Interviewer: What surface of the target does this antibody Fv cover?

Designer: The target is a phage protein of the N4 Gp49/phage Sf6 gene 66 family, from Alphaproteobacteria. The antibody covers an exposed strand carrying aromatic side chains, the loop after it, and parts of two neighbouring helices, where hydrophobic patches lie beside acidic residues. All structures and outcomes here are computed, not measured in experiments.

Interviewer: The target sequence is: MDSLKLGDAAAAAVSKTDNRVTLDSMIAKVEATEYLWPDVMPHMTICVIRLKNGFSLVGKSAPADPENFDLDLGQKFAFEDAVRQMWPLEGYALRERMAGEA

The starting design is: VH: EVQLVESGGGLVQPGRSLRLSCTASGFIFSLRWMSWVRQAPGKGLEWVAEIKEKSKDYHTEYAESVKGRFTISRDDSKSIVYLQMNSLRTEDTALYYCTRDIRMLRVPTGLYFTMLQVWGKGTTVTVSS VL: DIQMTQSPSSVSASVGDRVTITCRASQSISKVLNWYQQKPGKAPKLLIYAASNLNSGVPSRFSGSGSGTDFTLTISSLQPEDFASYFCQQSYSSVFTFGGGTKVEME

Structure prediction before any mutation:
């Protein structure tokens, strides 16, 4: 279970309304991913995500000790790092929509 | 966790058709590339086909041995990858594995590495008269 | 298609032996070669990627080397769980091909 899933579950447990940004809603907006491994840092995984609205974000992951590098976890963590950056942006957008409706 | 479960194998006569299915769970299926790999009884591995995700227009590749007879496809809403096998031959007899592919792009070197990382248990296709 | 020639087709060995398996490509594939292990009745497992990089969880007794056309998988001290079949695979081309396999069996 990654930290994003734990945070989302904690928020759901205390929510009194449906006005929140969920992890599933953010993942649903991801249209494409691309992963890069730089030659200068071969155990660093870079994830570029492109959202359905054309916006993009970059996440990264690297173990402190290169011997602990794992291909699948590196990709998972870099993806989660990119998605985590969506939360404050989506929260701002939700607040703007709510203010416009009030 | 991550699972790939193949189904649809069976006994068929030469010249007939069969459709295999692979149901995926535990990952975001719509963002991943998928392949089929087969293994004839007592023989080695043969990659059969690959399908890319939507942002690559679902581009497909096939081994020469199956090109024109087999079609790989996917349904992202159901998390299923298919293999339509037409004009089956006895040499198509094999255990068919579904795989989730991992692609590594090294930069600025520019080399692409594709690894078949996650494998199902396979489904058996027997083509005989 | 890029042909992958793997040798030997089988080897009989004892626990503690050094085992060497070779794979030759019909054209240069740079370092774009993977090794897989397959135990009887099981699906293959990725062992080594990009010629020399150990997949996570793979013991350090496994090593890979080579570039261009000639590649080697080495097991420095064979263990009981290493009796299996081994396959090389190139992904340099968009059409992937495997070597014929090497069966490592108990002498």
């Amino acid at each position: 279970m990654d930290s994003l899933k734990l945070g989302d579950a904690a928020a759901a447990a205390v929510s009194k309304t449906d006005n929140r940004v969920t992890l599933d809603s953010m993942i649903a907006k991801v249209e494409a991913t691309e992963y890069l491994w730089p030659d200068v840092m071969p155990h660093m995984t870079i994830c570029v995500i492109r959202l359905k609205n054309g916006f993009s974000l970059v996440g990264k992951s690297a173990p402190a000790d290169p011997e602990n590098f794992d291909l699948d976890l590196g990709q998972k963590f870099a993806f989660e790092d990119a998605v985590r950056q969506m939360w404050p942006l989506e929260g701002y957008a939700l607040r703007e929509r709510m203010a416009g409706e009030a | 966790e991550v699972q790939l479960v193949e189904s649809g194998g069976g006994l068929v006569q030469p010249g007939r058709s069969l459709r295999l299915s692979c149901t995926a769970s535990g990952f975001i299926f719509s963002l991943r590339w998928m392949s089929w790999v087969r293994q004839a009884p007592g023989k080695g591995l043969e990659w059969v086909a690959e399908i890319k995700e939507k942002s690559k227009d679902y581009h497909t590749e096939y081994a020469e041995s199956v090109k024109g007879r087999f079609t790989i496809s996917r349904d992202d809403s159901k998390s299923i990858v298919y293999l339509q096998m037409n004009s089956l031959r006895t040499e198509d007899t094999a255990l068919y594995y579904c795989t989730r592919d991992i692609r590594m792009l090294r930069v600025p070197t520019g080399l692409y590495f594709t690894m078949l990382q996650v494998w199902g248990k396979g489904t058996t296709v027997t083509v005989s008269s | 298609d890029i042909q992958m020639t793997q040798s030997p087709s089988s080897v009989s060995a004892s626990v503690g032996d050094r085992v060497t398996i070779t794979c030759r490509a019909s054209q240069s594939i740079s370092k774009v070669l993977n090794w897989y292990q397959q135990k009887p009745g099981k699906a293959p497992k990725l062992l080594i990627y990009a010629a020399s990089n150990l997949n996570s969880g793979v013991p350090s007794r496994f090593s890979g080397s080579g570039s261009g056309t000639d590649f080697t998988l080495t097991i420095s001290s064979l263990q009981p769980e290493d009796f299996a079949s081994y396959f090389c695979q190139q992904s340099y081309s968009s059409v992937f091909t495997f070597g014929g396999g090497t069966k490592v069996e108990m002498e």

How do they fit together?

Designer: H: and L: mark the antibody's heavy and light chains, target residues have no prefix, and numbering is sequential along each chain. In CDR-H3, H:Leu105 and H:Val107 pair their backbones with the target's around Trp37, while H:Arg100 and H:Arg106 form salt bridges with Asp72 and Asp39. CDR-H1 covers Ile27, Val30 and Phe79, and the light chain meets Asp70 and Leu71.

Interviewer: What happens with lysine in place of H:Arg32, leucine in place of H:Ile102 and histidine in place of H:Arg103?

Designer: Predicted binding is about the same, so the start remains the running best. Leucine rests against Leu71 and Gln75 as isoleucine does, and the other two positions only graze the target before and after. New contacts elsewhere, including a salt bridge from H:Lys56 to Glu34, bring no evident net gain.

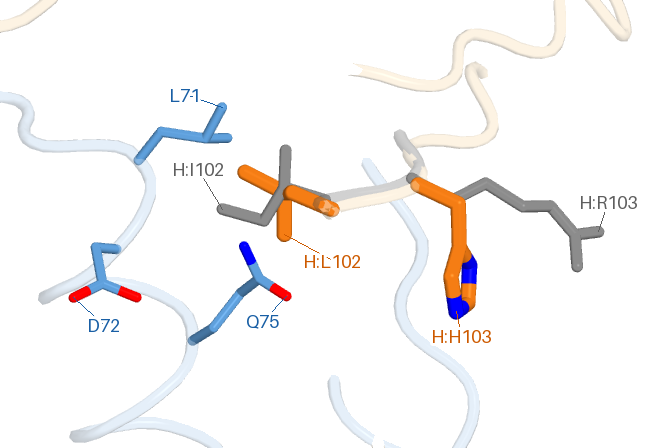
Leucine in place of H:Ile102 and histidine in place of H:Arg103 near Leu71, Asp72 and Gln75, with old side chains gray, new ones orange and target residues blue. Here and below, any dashes link polar atoms that lie close in one sampled model; only those that persist from model to model count as bonds in the text.

Interviewer: And tyrosine in place of H:Leu105, with lysine in place of H:Gln117?

Designer: This design is predicted to bind about as tightly, and neither substitution is kept. Tyrosine preserves the packing against Leu36 and the backbone hydrogen bond with Trp37. Lysine adds salt bridges to Asp70 and Asp72, and H:Met115 reaches Leu71, while H:Ile102 loses Gln75. The contacts don't explain why the extra charge pairing yields nothing.

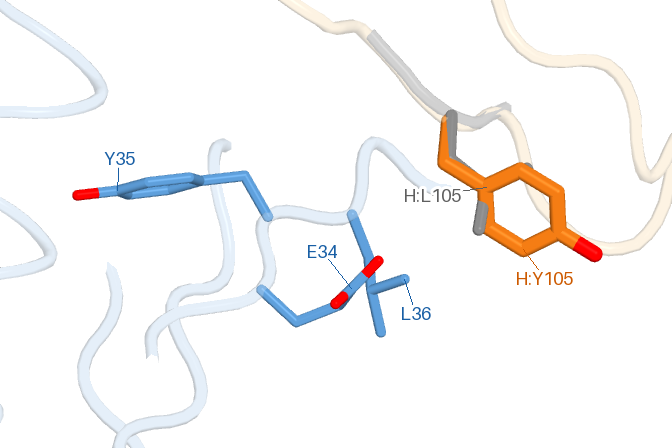
Tyrosine in place of H:Leu105, beside Glu34, Tyr35 and Leu36.

Interviewer: What about histidine in place of H:Met104, tyrosine in place of H:Leu105 and asparagine in place of H:Arg106?

Designer: It is predicted to bind more weakly and isn't kept. All three original residues engage Trp37, but the variant cannot be placed reliably, so its contacts are unknown. Since the previous design tolerates the tyrosine, suspicion leans toward the other two substitutions.

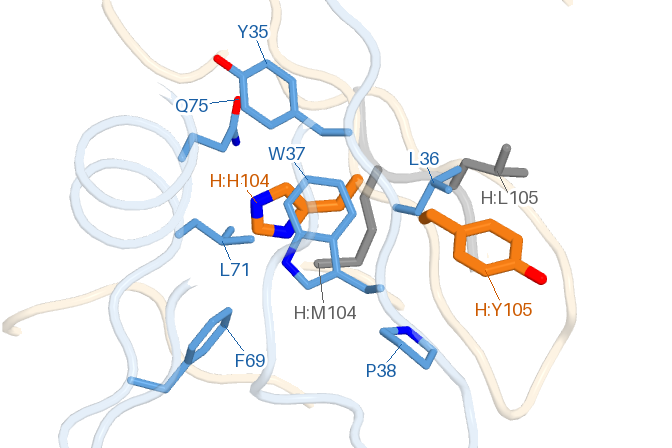
Histidine in place of H:Met104 and tyrosine in place of H:Leu105, overlaid on the earlier pose near Leu36, Trp37 and Leu71.

Interviewer: How about arginine in place of H:Ser30, lysine in place of H:Pro108 and valine in place of L:Tyr49?

Designer: This one is predicted to bind more tightly and becomes the running best, with all three carried forward. Serine has no lasting contact, whereas the long arginine hydrogen-bonds to the backbone of Ile27 and Val30. Lysine and valine keep their predecessors' contacts with Asp39 and Leu71. CDR-H3 also trades some contacts for others, gaining a backbone bond to Tyr35. Arginine is a plausible contributor, but its effect isn't isolated.

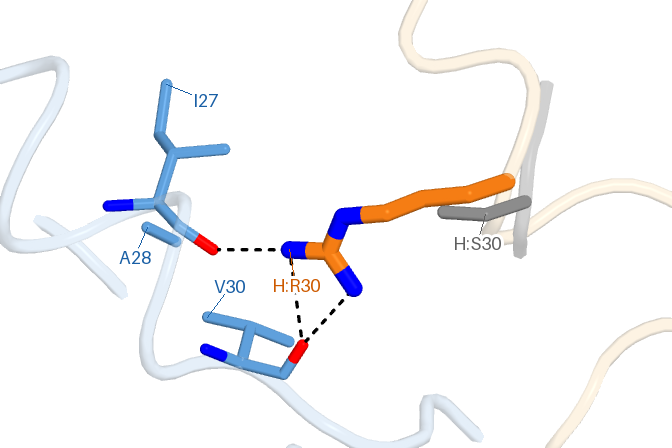
Arginine in place of H:Ser30, with Ile27, Ala28 and Val30.

Interviewer: From there, what does lysine in place of H:Arg30 do, together with proline in place of H:Arg103?

Designer: Weaker binding is predicted, so both arginines stay. Lysine loses the bonds to Ile27 and Val30, perhaps because it lacks arginine's broad array of donors. Proline, which constrains the backbone and has no amide hydrogen, loses the backbone bond to Gln75. Either loss could matter.

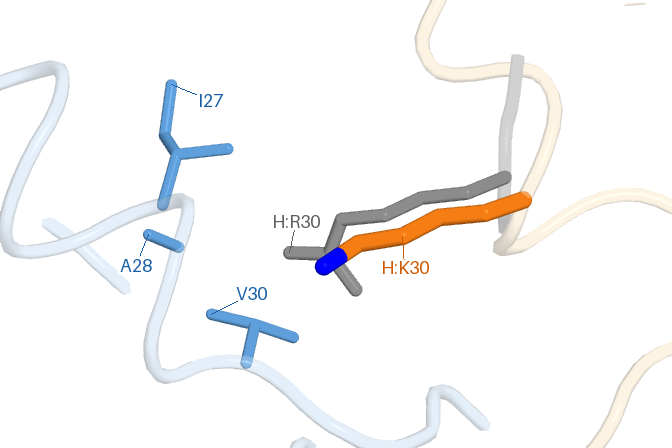
Lysine in place of H:Arg30, with Ile27, Ala28 and Val30.

Interviewer: And tryptophan in place of L:Ser56?

Designer: That alone is predicted to make the antibody bind far more weakly. Serine, in CDR-L2, sits against Asp70 and hydrogen-bonds to it, while the variant has no dependable binding arrangement. A bulky ring probably cannot fit where the small hydroxyl does, and serine stays.

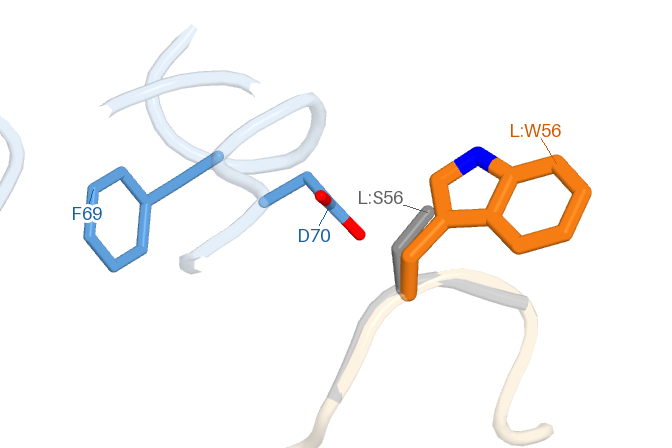
Tryptophan in place of L:Ser56, overlaid on the earlier pose beside Phe69 and Asp70.

Interviewer: What about threonine in place of H:Arg106?

Designer: Predicted binding is essentially unchanged, and the running best keeps arginine. Threonine gives up the Asp39 salt bridge and only brushes Trp37, while H:Arg103 gains a bond to the backbone of Thr33. The salt bridge therefore seems dispensable, or at least replaceable.

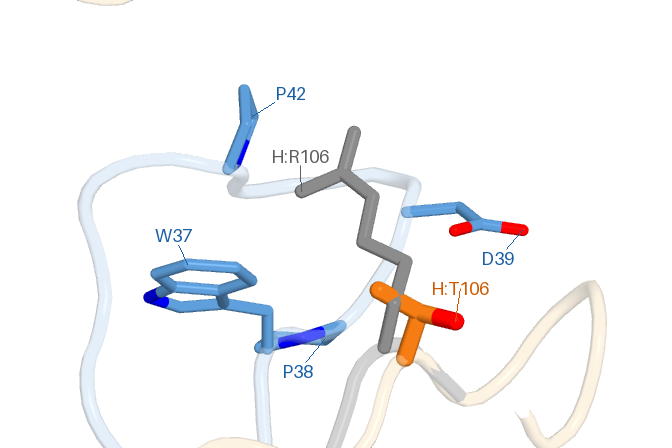
Threonine in place of H:Arg106, near Trp37, Pro38 and Asp39.

Interviewer: How does glutamate in place of H:Leu31 fare, with asparagine in place of H:Met104?

Designer: The design is predicted to bind far more weakly and is set aside. Leucine covers Val30 and Phe79, and methionine lies against Trp37, Leu71 and Gln75. There is no trustworthy model of the new complex, but burying polar groups in these largely hydrophobic patches is likely costly.

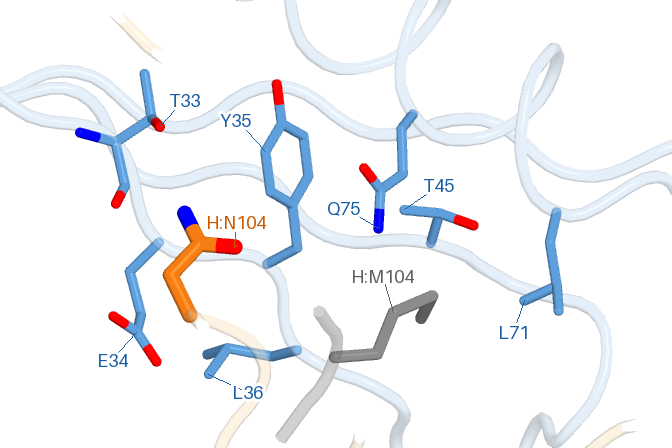
Asparagine in place of H:Met104, overlaid on the earlier pose near Tyr35, Leu71 and Gln75.

Interviewer: And threonine in place of H:Gln117?

Designer: With threonine the antibody is predicted to bind more tightly, making this the running best. Glutamine scarcely meets Asp72, whereas threonine hydrogen-bonds to it. H:Arg32 also settles against Tyr35, and H:Ile102 regains Gln75. Since the design with lysine here shows no gain despite its salt bridges, a compact fit may matter more than charge.

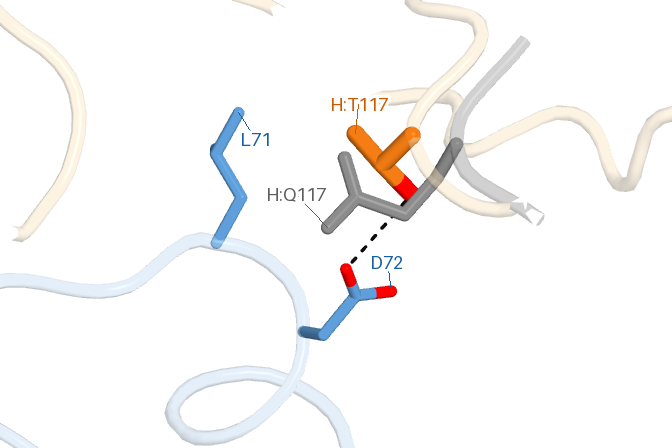
Threonine in place of H:Gln117, beside Leu71 and Asp72.

Interviewer: What comes of glycine in place of H:Arg106, serine in place of H:Lys108 and leucine in place of H:Phe113?

Designer: Much weaker binding is predicted, and none is kept. Glycine loses the Asp39 salt bridge and most contact with Trp37, although serine bonds to Asp39, leucine still meets Trp37, and contacts appear elsewhere. Given that threonine is tolerated at H:106, the lost bridge seems an insufficient explanation. A floppier loop or the missing phenylalanine ring may contribute.

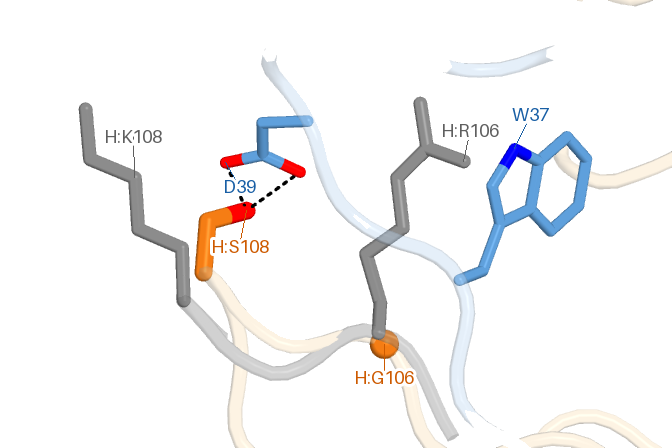
Glycine in place of H:Arg106 and serine in place of H:Lys108, with Trp37 and Asp39.

Interviewer: What about valine in place of H:Arg100, glutamate in place of L:Asn53 and aspartate in place of L:Ser56?

Designer: This combination is predicted to bind far more weakly and is dropped. The original residues meet Asp72, Trp37 and Asp70 respectively, and the variant's placement is uncertain. Removing a salt bridge while adding two negative charges plausibly sets up repulsion with this acidic surface.

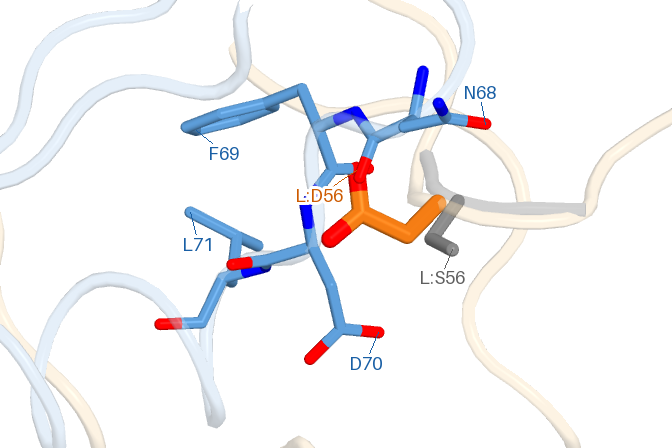
Aspartate in place of L:Ser56, overlaid on the earlier pose near Phe69, Asp70 and Leu71.

Interviewer: And phenylalanine in place of H:Met104, with aspartate in place of H:Arg106?

Designer: The prediction is far weaker binding, so the running best stands. The antibody sits differently: phenylalanine lies against Thr33 and Tyr35, whereas methionine meets Trp37 and Thr45, and aspartate finds no stable partner. The rigid ring may fit poorly, or Asp39 may repel the new acid.

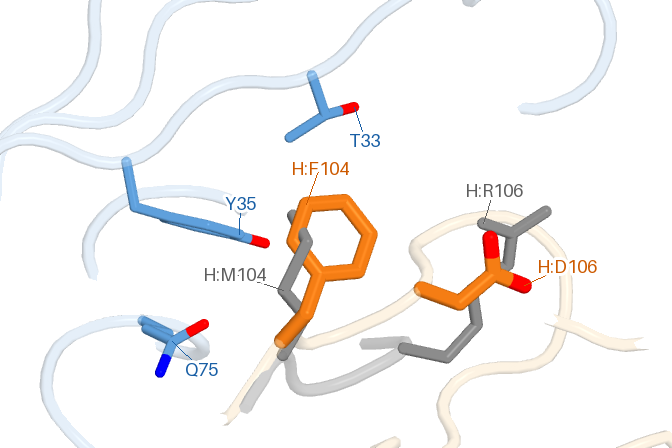
Phenylalanine in place of H:Met104 and aspartate in place of H:Arg106, with Thr33, Tyr35 and Gln75 and the old binder overlaid on the new pose.

Interviewer: How about leucine in place of H:Arg103 and histidine in place of L:Asn55?

Designer: That design is predicted to bind more weakly and isn't retained. Histidine makes fuller contact with Leu71 than asparagine does, but leucine loses the backbone bond to Gln75. Packing against Tyr35, Asp72 and Thr45 also disappears elsewhere, which may outweigh the gain.

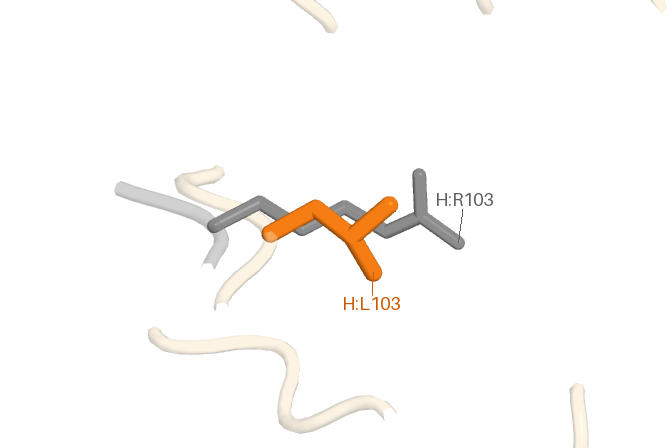
Leucine in place of H:Arg103, with no target residue near enough to draw.

Interviewer: What happens with glycine in place of H:Leu31 and arginine in place of L:Ser56?

Designer: The antibody is predicted to bind far more weakly, and both are discarded. Its contacts cannot be modelled with confidence, but glycine has no side chain to cover Val30 and Phe79. Arginine complements Asp70 in charge, yet like tryptophan it may be too large for serine's place.

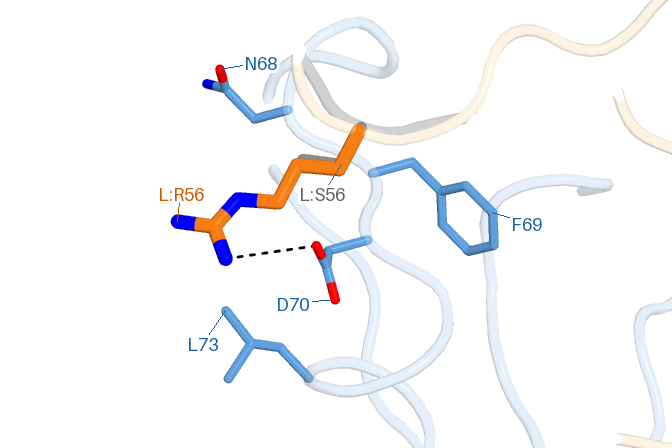
Arginine in place of L:Ser56, near Asn68, Phe69, Asp70 and Leu73.

Interviewer: And threonine in place of H:Arg103?

Designer: Predicted binding holds about level, so arginine stays. Threonine keeps the backbone bond to Gln75, and L:Val49 picks up contact with Leu71. This suggests that backbone placement matters more at H:103 than a long, charged side chain.

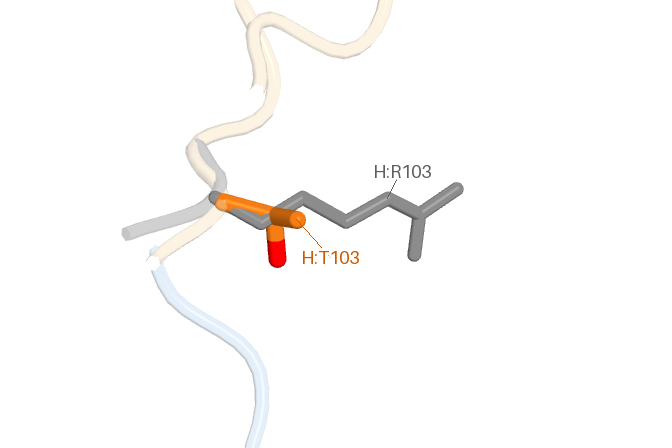
Threonine in place of H:Arg103, with no target residue close enough to show.

Interviewer: What about serine in place of H:Lys108 and tyrosine in place of L:Val49?

Designer: This design is predicted to bind more tightly and takes over as the running best. Serine hydrogen-bonds to Asp39, where lysine only rests against it. Tyrosine, the starting residue at this framework position, spans both Trp37 and Leu71, while valine by now reaches only Trp37. Either substitution, or both, could account for the gain.

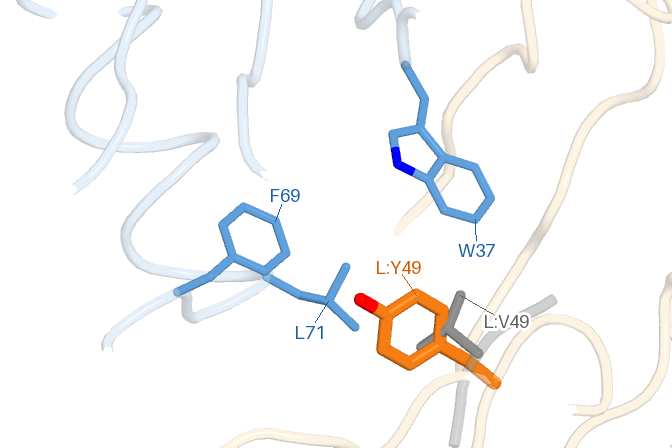
Tyrosine in place of L:Val49, with Trp37, Phe69 and Leu71.

Interviewer: And asparagine in place of H:Ile102, with aspartate in place of H:Arg106?

Designer: Far weaker binding is predicted, so neither is adopted. Isoleucine nestles against Leu71, Asp72 and Gln75, and arginine lies on Trp37 and pairs with Asp39. The variant yields no reliable structure, but lost hydrophobic packing and an acid facing Asp39 are both plausible costs.

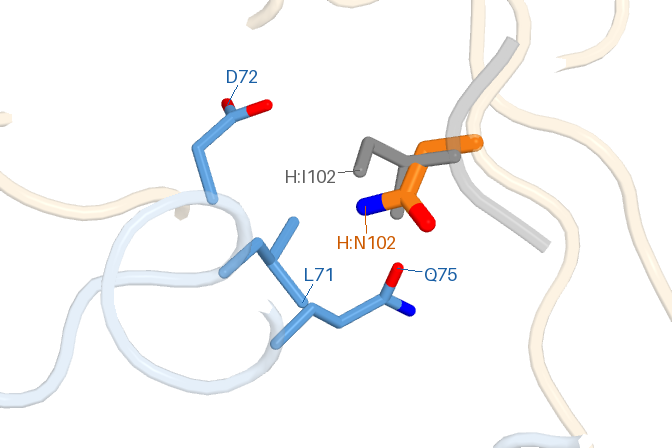
Asparagine in place of H:Ile102, overlaid on the earlier pose near Leu71, Asp72 and Gln75.

Interviewer: Which design comes out best overall?

Designer: The one that differs from the start by arginine in place of H:Ser30, serine in place of H:Pro108 and threonine in place of H:Gln117. It is predicted to bind far more tightly than the start, with a confidently modelled interface.

Its sequence is: VH: EVQLVESGGGLVQPGRSLRLSCTASGFIFRLRWMSWVRQAPGKGLEWVAEIKEKSKDYHTEYAESVKGRFTISRDDSKSIVYLQMNSLRTEDTALYYCTRDIRMLRVSTGLYFTMLTVWGKGTTVTVSS VL: DIQMTQSPSSVSASVGDRVTITCRASQSISKVLNWYQQKPGKAPKLLIYAASNLNSGVPSRFSGSGSGTDFTLTISSLQPEDFASYFCQQSYSSVFTFGGGTKVEME

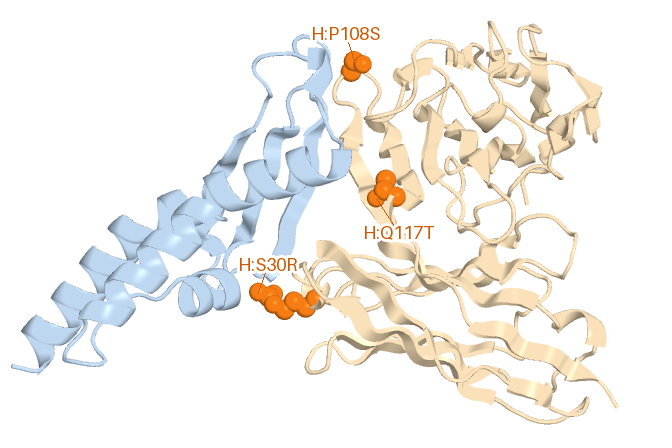
The whole final complex, with the target pale blue, the binder pale orange and the side chains that differ from the start as orange spheres.

Interviewer: So what does this target want from a binder?

Designer: The predictions favor a CDR-H3 whose backbone pairs with the target's strand at Tyr35 and Trp37, through H:Leu105 and H:Val107, and bonds to Gln75 at H:103. They favor hydrophobic side chains around Trp37 and Leu71, supplied by H:Ile102, H:Met104, H:Phe113 and L:Tyr49, with H:Ile28 and H:Leu31 covering Phe79. Arginine suits H:30, where it reaches the target's backbone, and H:100, opposite Asp72. Small hydroxyl side chains at H:108, H:117 and L:56 suit Asp39, Asp72 and Asp70 respectively.

They disfavor bulk at L:56. Less certainly, since these substitutions come in combinations, they also disfavor acids facing the target's aspartates, polar residues at H:31, H:102 and H:104, and glycine or proline at H:31, H:103 or H:106 where tried.